Researcher: The target is a bacterial PilT protein domain protein: MKSYVFDTNILLRYFLEDLEIHYAKAVEVVREIEDEKAIGRLSIVVVAETIWTFGSVYKLNRNIILEQLLQLIALKNMRIIETKKNILMEVLKKMIKNKFDFVDNYLSEIASKKEIFSFDKDFEKLFR

The starting nanobody, numbered sequentially along its chain: EVQLVESGGGLVQAGGSLRLSCVASGITLGTGINAWYRQPPGNERDWVATILRTSTSYADSVKGRFTVSRDNAKNTLYLQMNSLEPEDTATYYCWDQRNDIWGQGTLVTVSS

Modeller: However plausible, all the structures and binding effects here are predictions, not measurements.

Researcher: Say we engineer L52F and S55D into the binder's CDR2. L52 rests against the target's L16, F54 and L60, while S55 grazes its I64. Gain, loss or no real change?

Modeller: A predicted gain, so this becomes the template. F52 keeps those partners and D55 settles against I64. The ring may fill the hydrophobic patch better, though either substitution could be responsible.

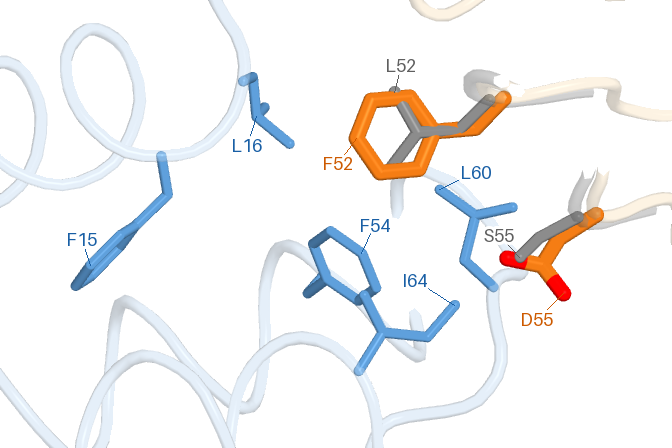
L52F and S55D near target L16, F54, L60 and I64, with old side chains gray, new ones orange and target residues blue. In every panel, a dashed line is a polar contact in that particular model; only those that persist from model to model count as bonds in the text.

Researcher: Binder T50 hydrogen-bonds to the target's Y58 backbone and touches L60. In CDR3, R98 forms salt bridges with target E17 and D18. With T50S and R98S, is the complex more or less stable?

Modeller: Much less stable, as modelled. No reliable pose emerges, and the two effects cannot be separated.

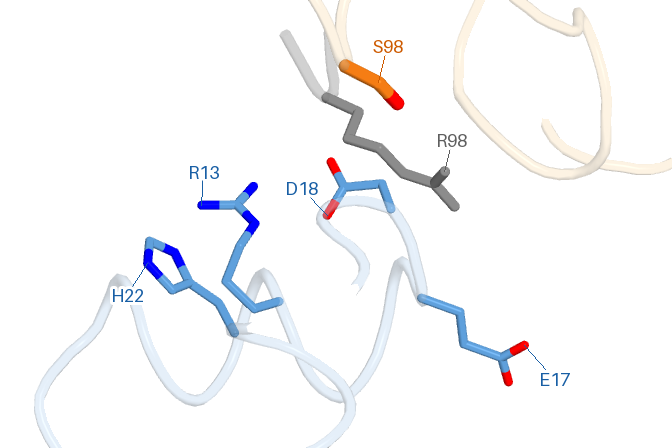
R98S near target R13, E17, D18 and H22.

Researcher: Binder F52 sits on that hydrophobic patch, and R53 hydrogen-bonds to the target's F15 backbone. Would an F52Y, R53Q mutant bind weaker or stronger than the template?

Modeller: Weaker, the prediction says. Y52 loses target F54, Q53 holds no steady contact, and binder T50 lets go of Y58 and L60. The added hydroxyl, the lost arginine or both may be responsible.

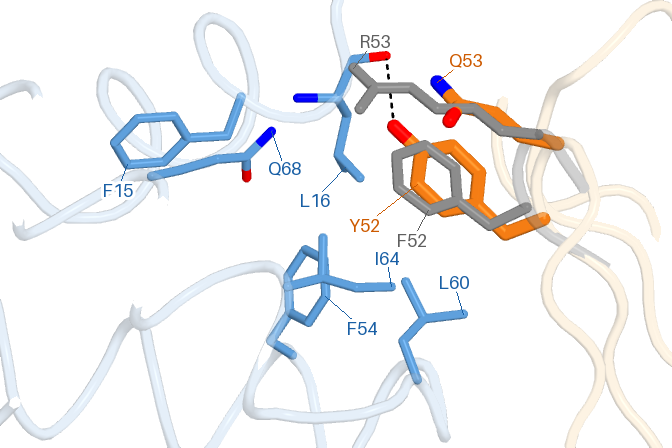
F52Y and R53Q near target F15, L16, F54 and L60.

Researcher: In CDR1, T31 hydrogen-bonds to target D18, while binder D55 leans on I64. Would T31A with D55E make a stronger or weaker binder?

Modeller: Neither; predicted binding is comparable, and the template stays. A31 loses the bond and E55 still meets I64, suggesting that the bond is dispensable and a longer acid fits.

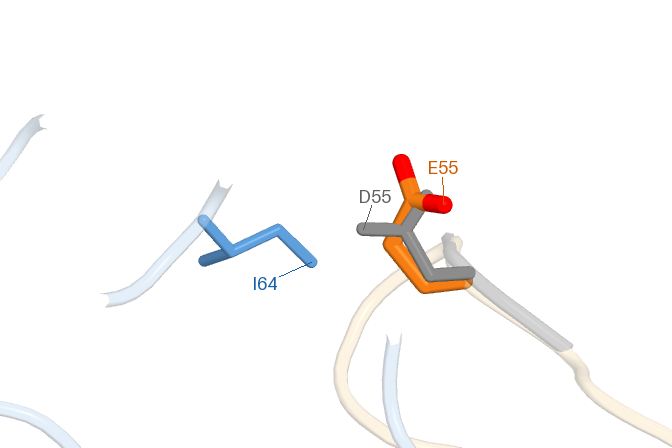
D55E beside target I64.

Researcher: In CDR3, Q97 both hydrogen-bonds to target Y58 and lies against it. Would Q97I change binding?

Modeller: Yes, it is predicted to weaken it. I97 still touches Y58 but cannot make the bond, and binder W95 loses contact with that tyrosine too. Hydrophobic contact alone seems insufficient here.

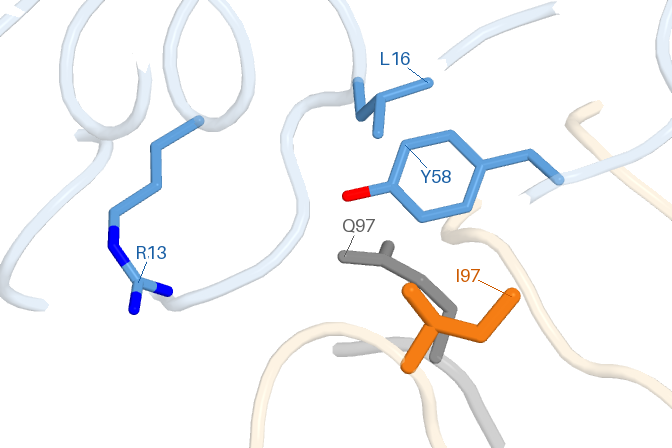
Q97I near target R13, L16 and Y58.

Researcher: Binder T50 meets target Y58 and L60, and D55 meets I64. Say we introduce T50E and D55L: gain or loss?

Modeller: A large predicted loss, with no dependable pose. Glutamate may fit poorly against the target's backbone, but leucine's share is unknown.

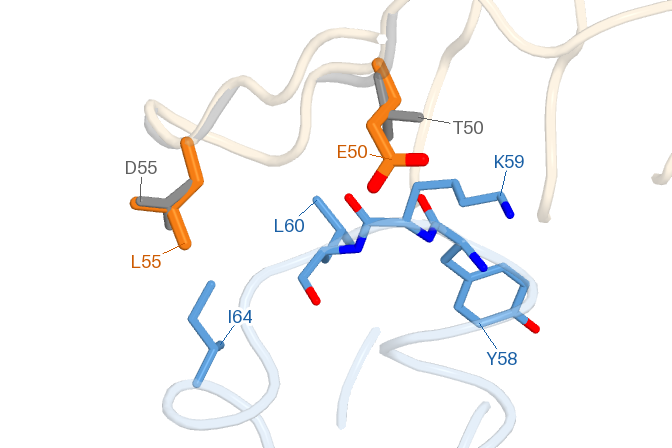
T50E and D55L overlaid on the template's pose, near target Y58, K59, L60 and I64.

Researcher: Binder F52 covers target L16, F54 and L60, and in the same loop S57 hydrogen-bonds to the K59 backbone. How stable is the complex with F52I and S57K?

Modeller: Far less stable in the prediction, which finds no convincing placement. Either substitution might account for that.

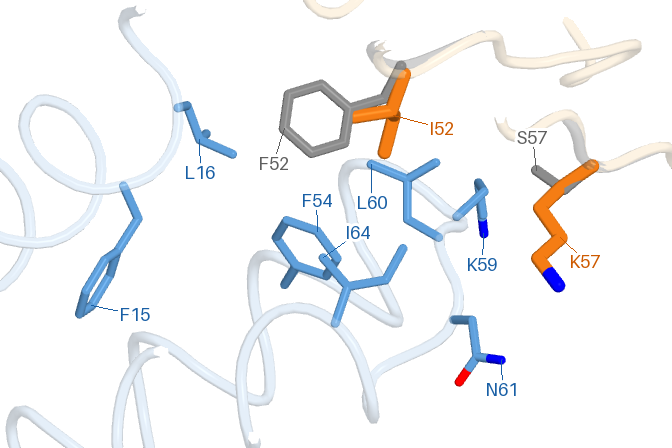
F52I and S57K overlaid on the template's pose, near target L16, F54, K59 and L60.

Researcher: Would S57D alone, replacing the serine bonded to the target's K59 backbone, bind weaker or stronger?

Modeller: Much weaker, as computed. D57 only brushes target K59, L60 and N61, although binder T50 gains contact with K59. The site probably wants a hydrogen-bond donor, which a charged aspartate is not, however attractive a nearby lysine looks.

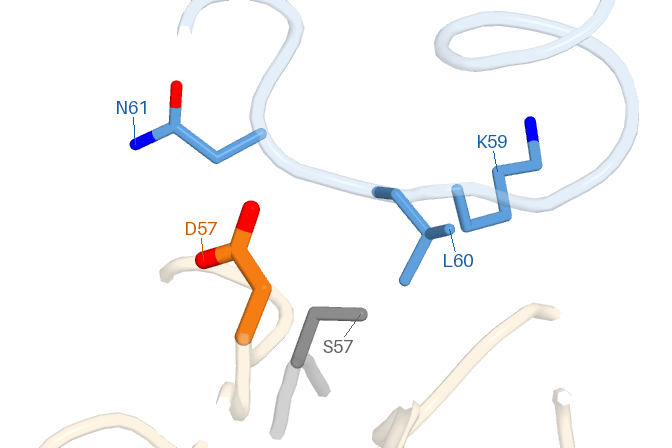
S57D near target K59, L60 and N61.

Researcher: Binder F52 lies on the hydrophobic patch and W95 on target Y58. Do F52I and W95M make a stronger or weaker binder?

Modeller: A far weaker one is predicted, without a trustworthy pose. Two aromatic rings go at once, so neither can be singled out.

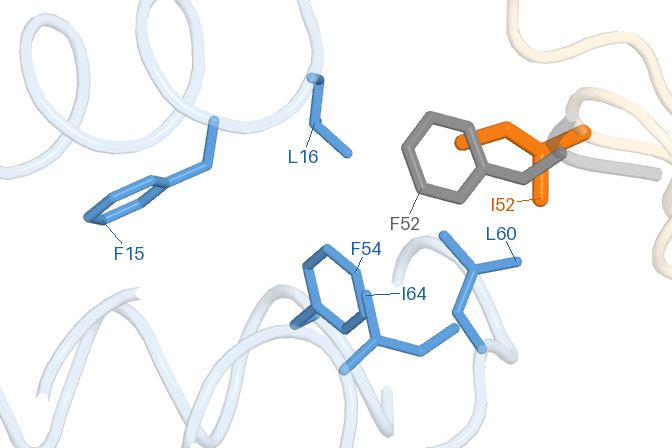
F52I near target L16, F54 and L60.

Researcher: Binder R53 and S57 bond to the target's backbone at F15 and K59. Would R53S with S57I bind any differently?

Modeller: Yes, far more weakly by prediction, and the pose is uncertain. Isoleucine's side chain cannot hydrogen-bond and serine lacks arginine's reach, so both links may be lost.

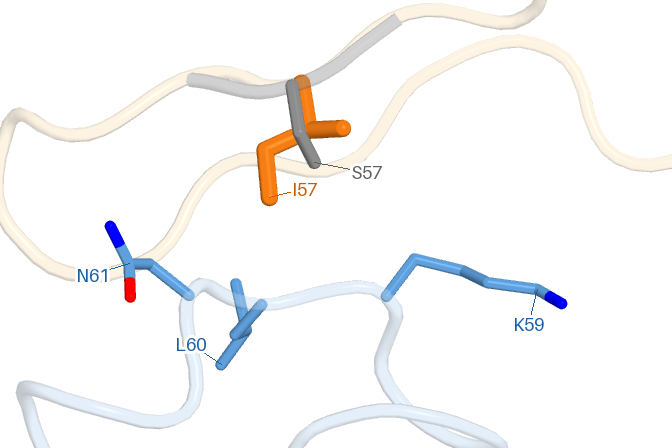
S57I near target K59, L60 and N61.

Researcher: Say we make just F52I, replacing the ring on target L16, F54 and L60. Gain or loss?

Modeller: A large predicted loss. I52 touches the same residues, so the contacts alone don't explain it; perhaps its β-branched shape fits poorly. This substitution could account for the earlier double mutants containing it.

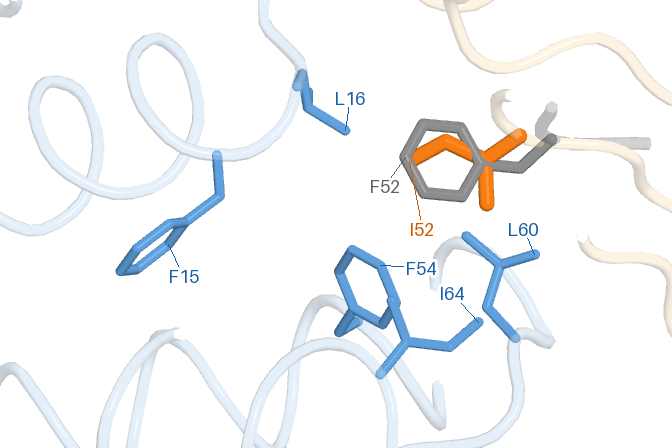
F52I beside target L16, F54, L60 and I64.

Researcher: Binder R98 pairs with target E17 and D18, touches H22 and makes a backbone hydrogen bond with R13. Is the complex more or less stable with R98K?

Modeller: About equally stable in the model, so R98 stays. K98 merely touches D18, which suggests that the salt bridges contribute little.

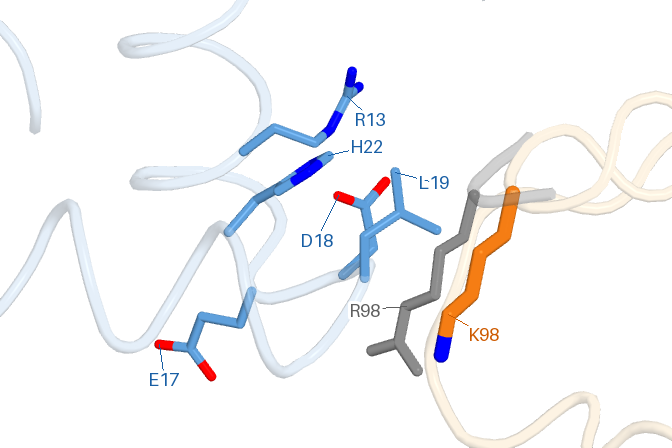
R98K near target R13, E17, D18 and H22.

Researcher: With binder F52 on the hydrophobic patch and D55 on target I64, would an F52I, D55L mutant bind weaker or stronger?

Modeller: Far weaker, most likely, with no clear pose predicted. F52I is costly by itself, so this says little about leucine at 55.

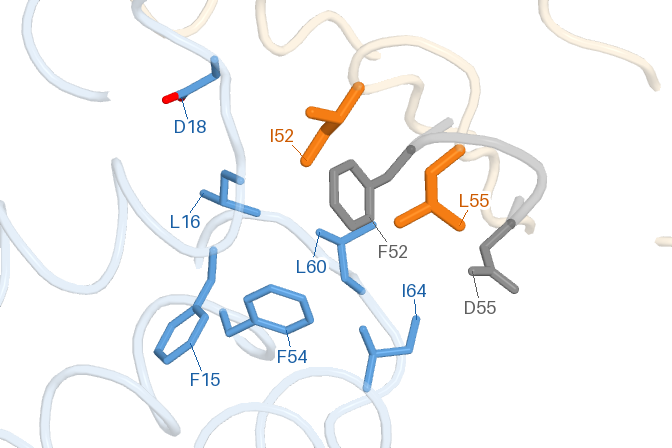
F52I and D55L near target L16, F54, L60 and I64.

Researcher: Would R53T, replacing the arginine bonded to the target's F15 backbone, give a stronger or weaker binder?

Modeller: Weaker, by prediction. T53 makes no lasting contact, and a new one between binder R98 and target L19 doesn't compensate. Since glutamine also lost the bond, arginine's reach or charge probably matters.

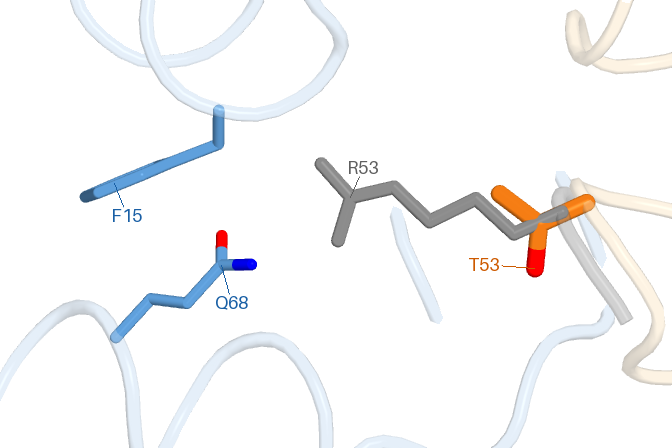
R53T near target F15 and Q68.

Researcher: Would S57N, at the serine bonded to the target's K59 backbone, alter binding?

Modeller: Yes, predicted binding is stronger, and this becomes the template. N57 keeps the bond and touches target N61, which now hydrogen-bonds to binder D55 and the T56 backbone. Binder T50 loses Y58 and L60, and F52 loses F54, but the new network apparently outweighs that. Unlike aspartate, the similarly shaped asparagine can donate a hydrogen bond.

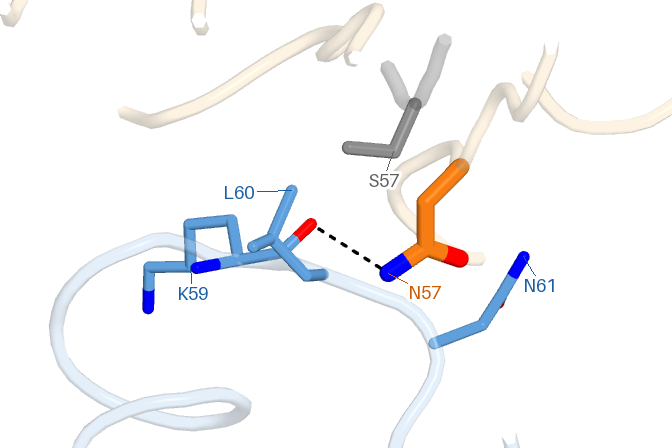
S57N near target K59, L60 and N61.

Researcher: In CDR1, I33 nestles against target L16, Y58 and L60, while binder T50 now touches K59. Say we introduce I33D and T50E: gain or loss?

Modeller: A large predicted loss, with no settled pose. Burying a charge among hydrophobic residues is probably costly, though T50E could also be responsible.

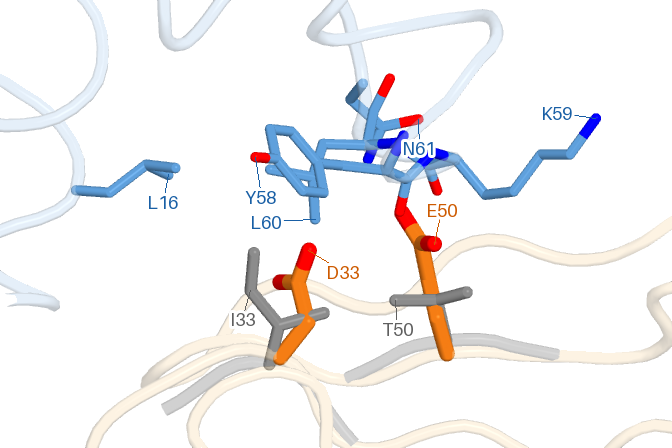
I33D and T50E overlaid on the template's pose, near target L16, Y58, K59 and L60.

Researcher: Binder T50 touches target K59, and Q97 now hydrogen-bonds to D18 while resting on Y58. Is the complex more or less stable with T50E and Q97H?

Modeller: Much less stable, as computed, and the placement is unreliable. Every mutant with T50E fares badly, which casts suspicion on it, but it never appears alone.

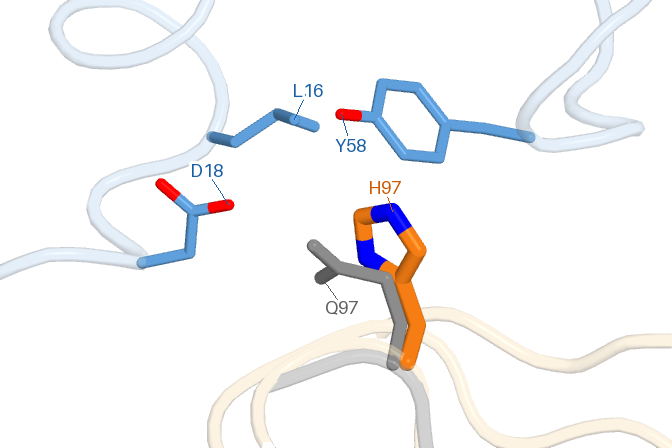
Q97H overlaid on the template's pose, near target L16, D18 and Y58.

Researcher: In the current template, neither T31 nor W95 steadily touches the target. Would a T31N, W95Y mutant bind weaker or stronger?

Modeller: Stronger, the prediction says, and both are kept. Neither new residue makes a steady contact, so the interface doesn't explain the gain. An indirect effect on loop shape is possible.

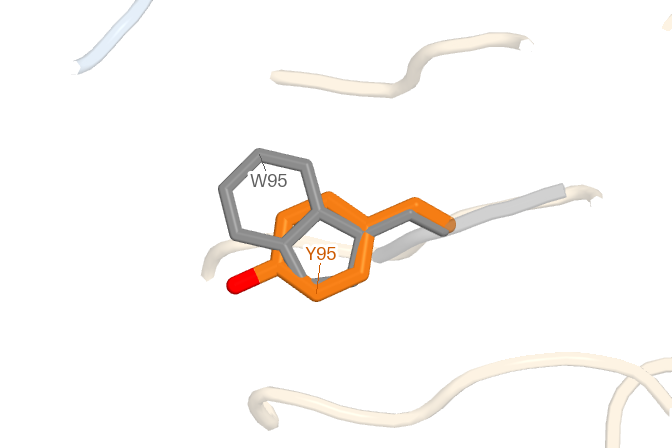
W95Y, with no target residue close enough to be drawn.

Researcher: Which design is best overall?

Modeller: That last mutant, carrying T31N, L52F, S55D, S57N and W95Y. It is predicted to bind far better than the starting nanobody, with moderate confidence in its interface.

Its sequence is: EVQLVESGGGLVQAGGSLRLSCVASGITLGNGINAWYRQPPGNERDWVATIFRTDTNYADSVKGRFTVSRDNAKNTLYLQMNSLEPEDTATYYCYDQRNDIWGQGTLVTVSS

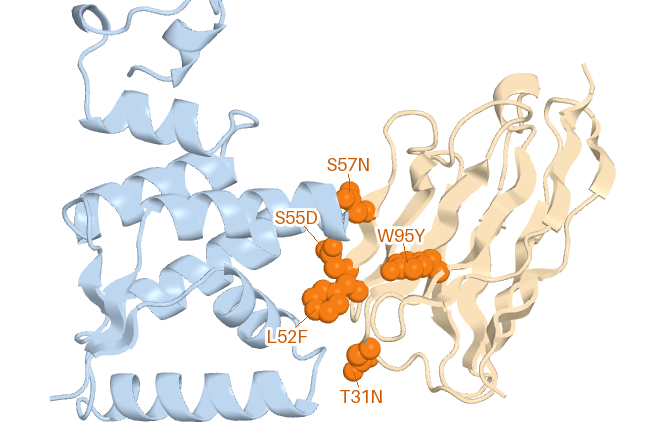
The final complex, with the target pale blue, the binder pale orange and side chains that differ from the start as orange spheres.

Researcher: What does this target want from a binder?

Modeller: The predictions favor hydrophobic cover for its L16, Y58, L60 and I64, supplied by binder I33 and an aromatic F52. Along the target's K59–N61 loop they favor a neutral hydrogen-bond donor at 57, with asparagine the best tried. Binder D55 and the T56 backbone bond to N61, while T50 and framework W47 meet K59.

They also favor arginine at 53, which ends up in a salt bridge with target E17, and a polar glutamine at 97, bonding to D18 and resting on Y58. Position 98 tolerates lysine, and 55 appears to accept glutamate.

The substitutions predicted to hurt on their own are F52I, S57D, R53T and Q97I. Acids at 33 or 50 also look risky, though that evidence comes only from double mutants.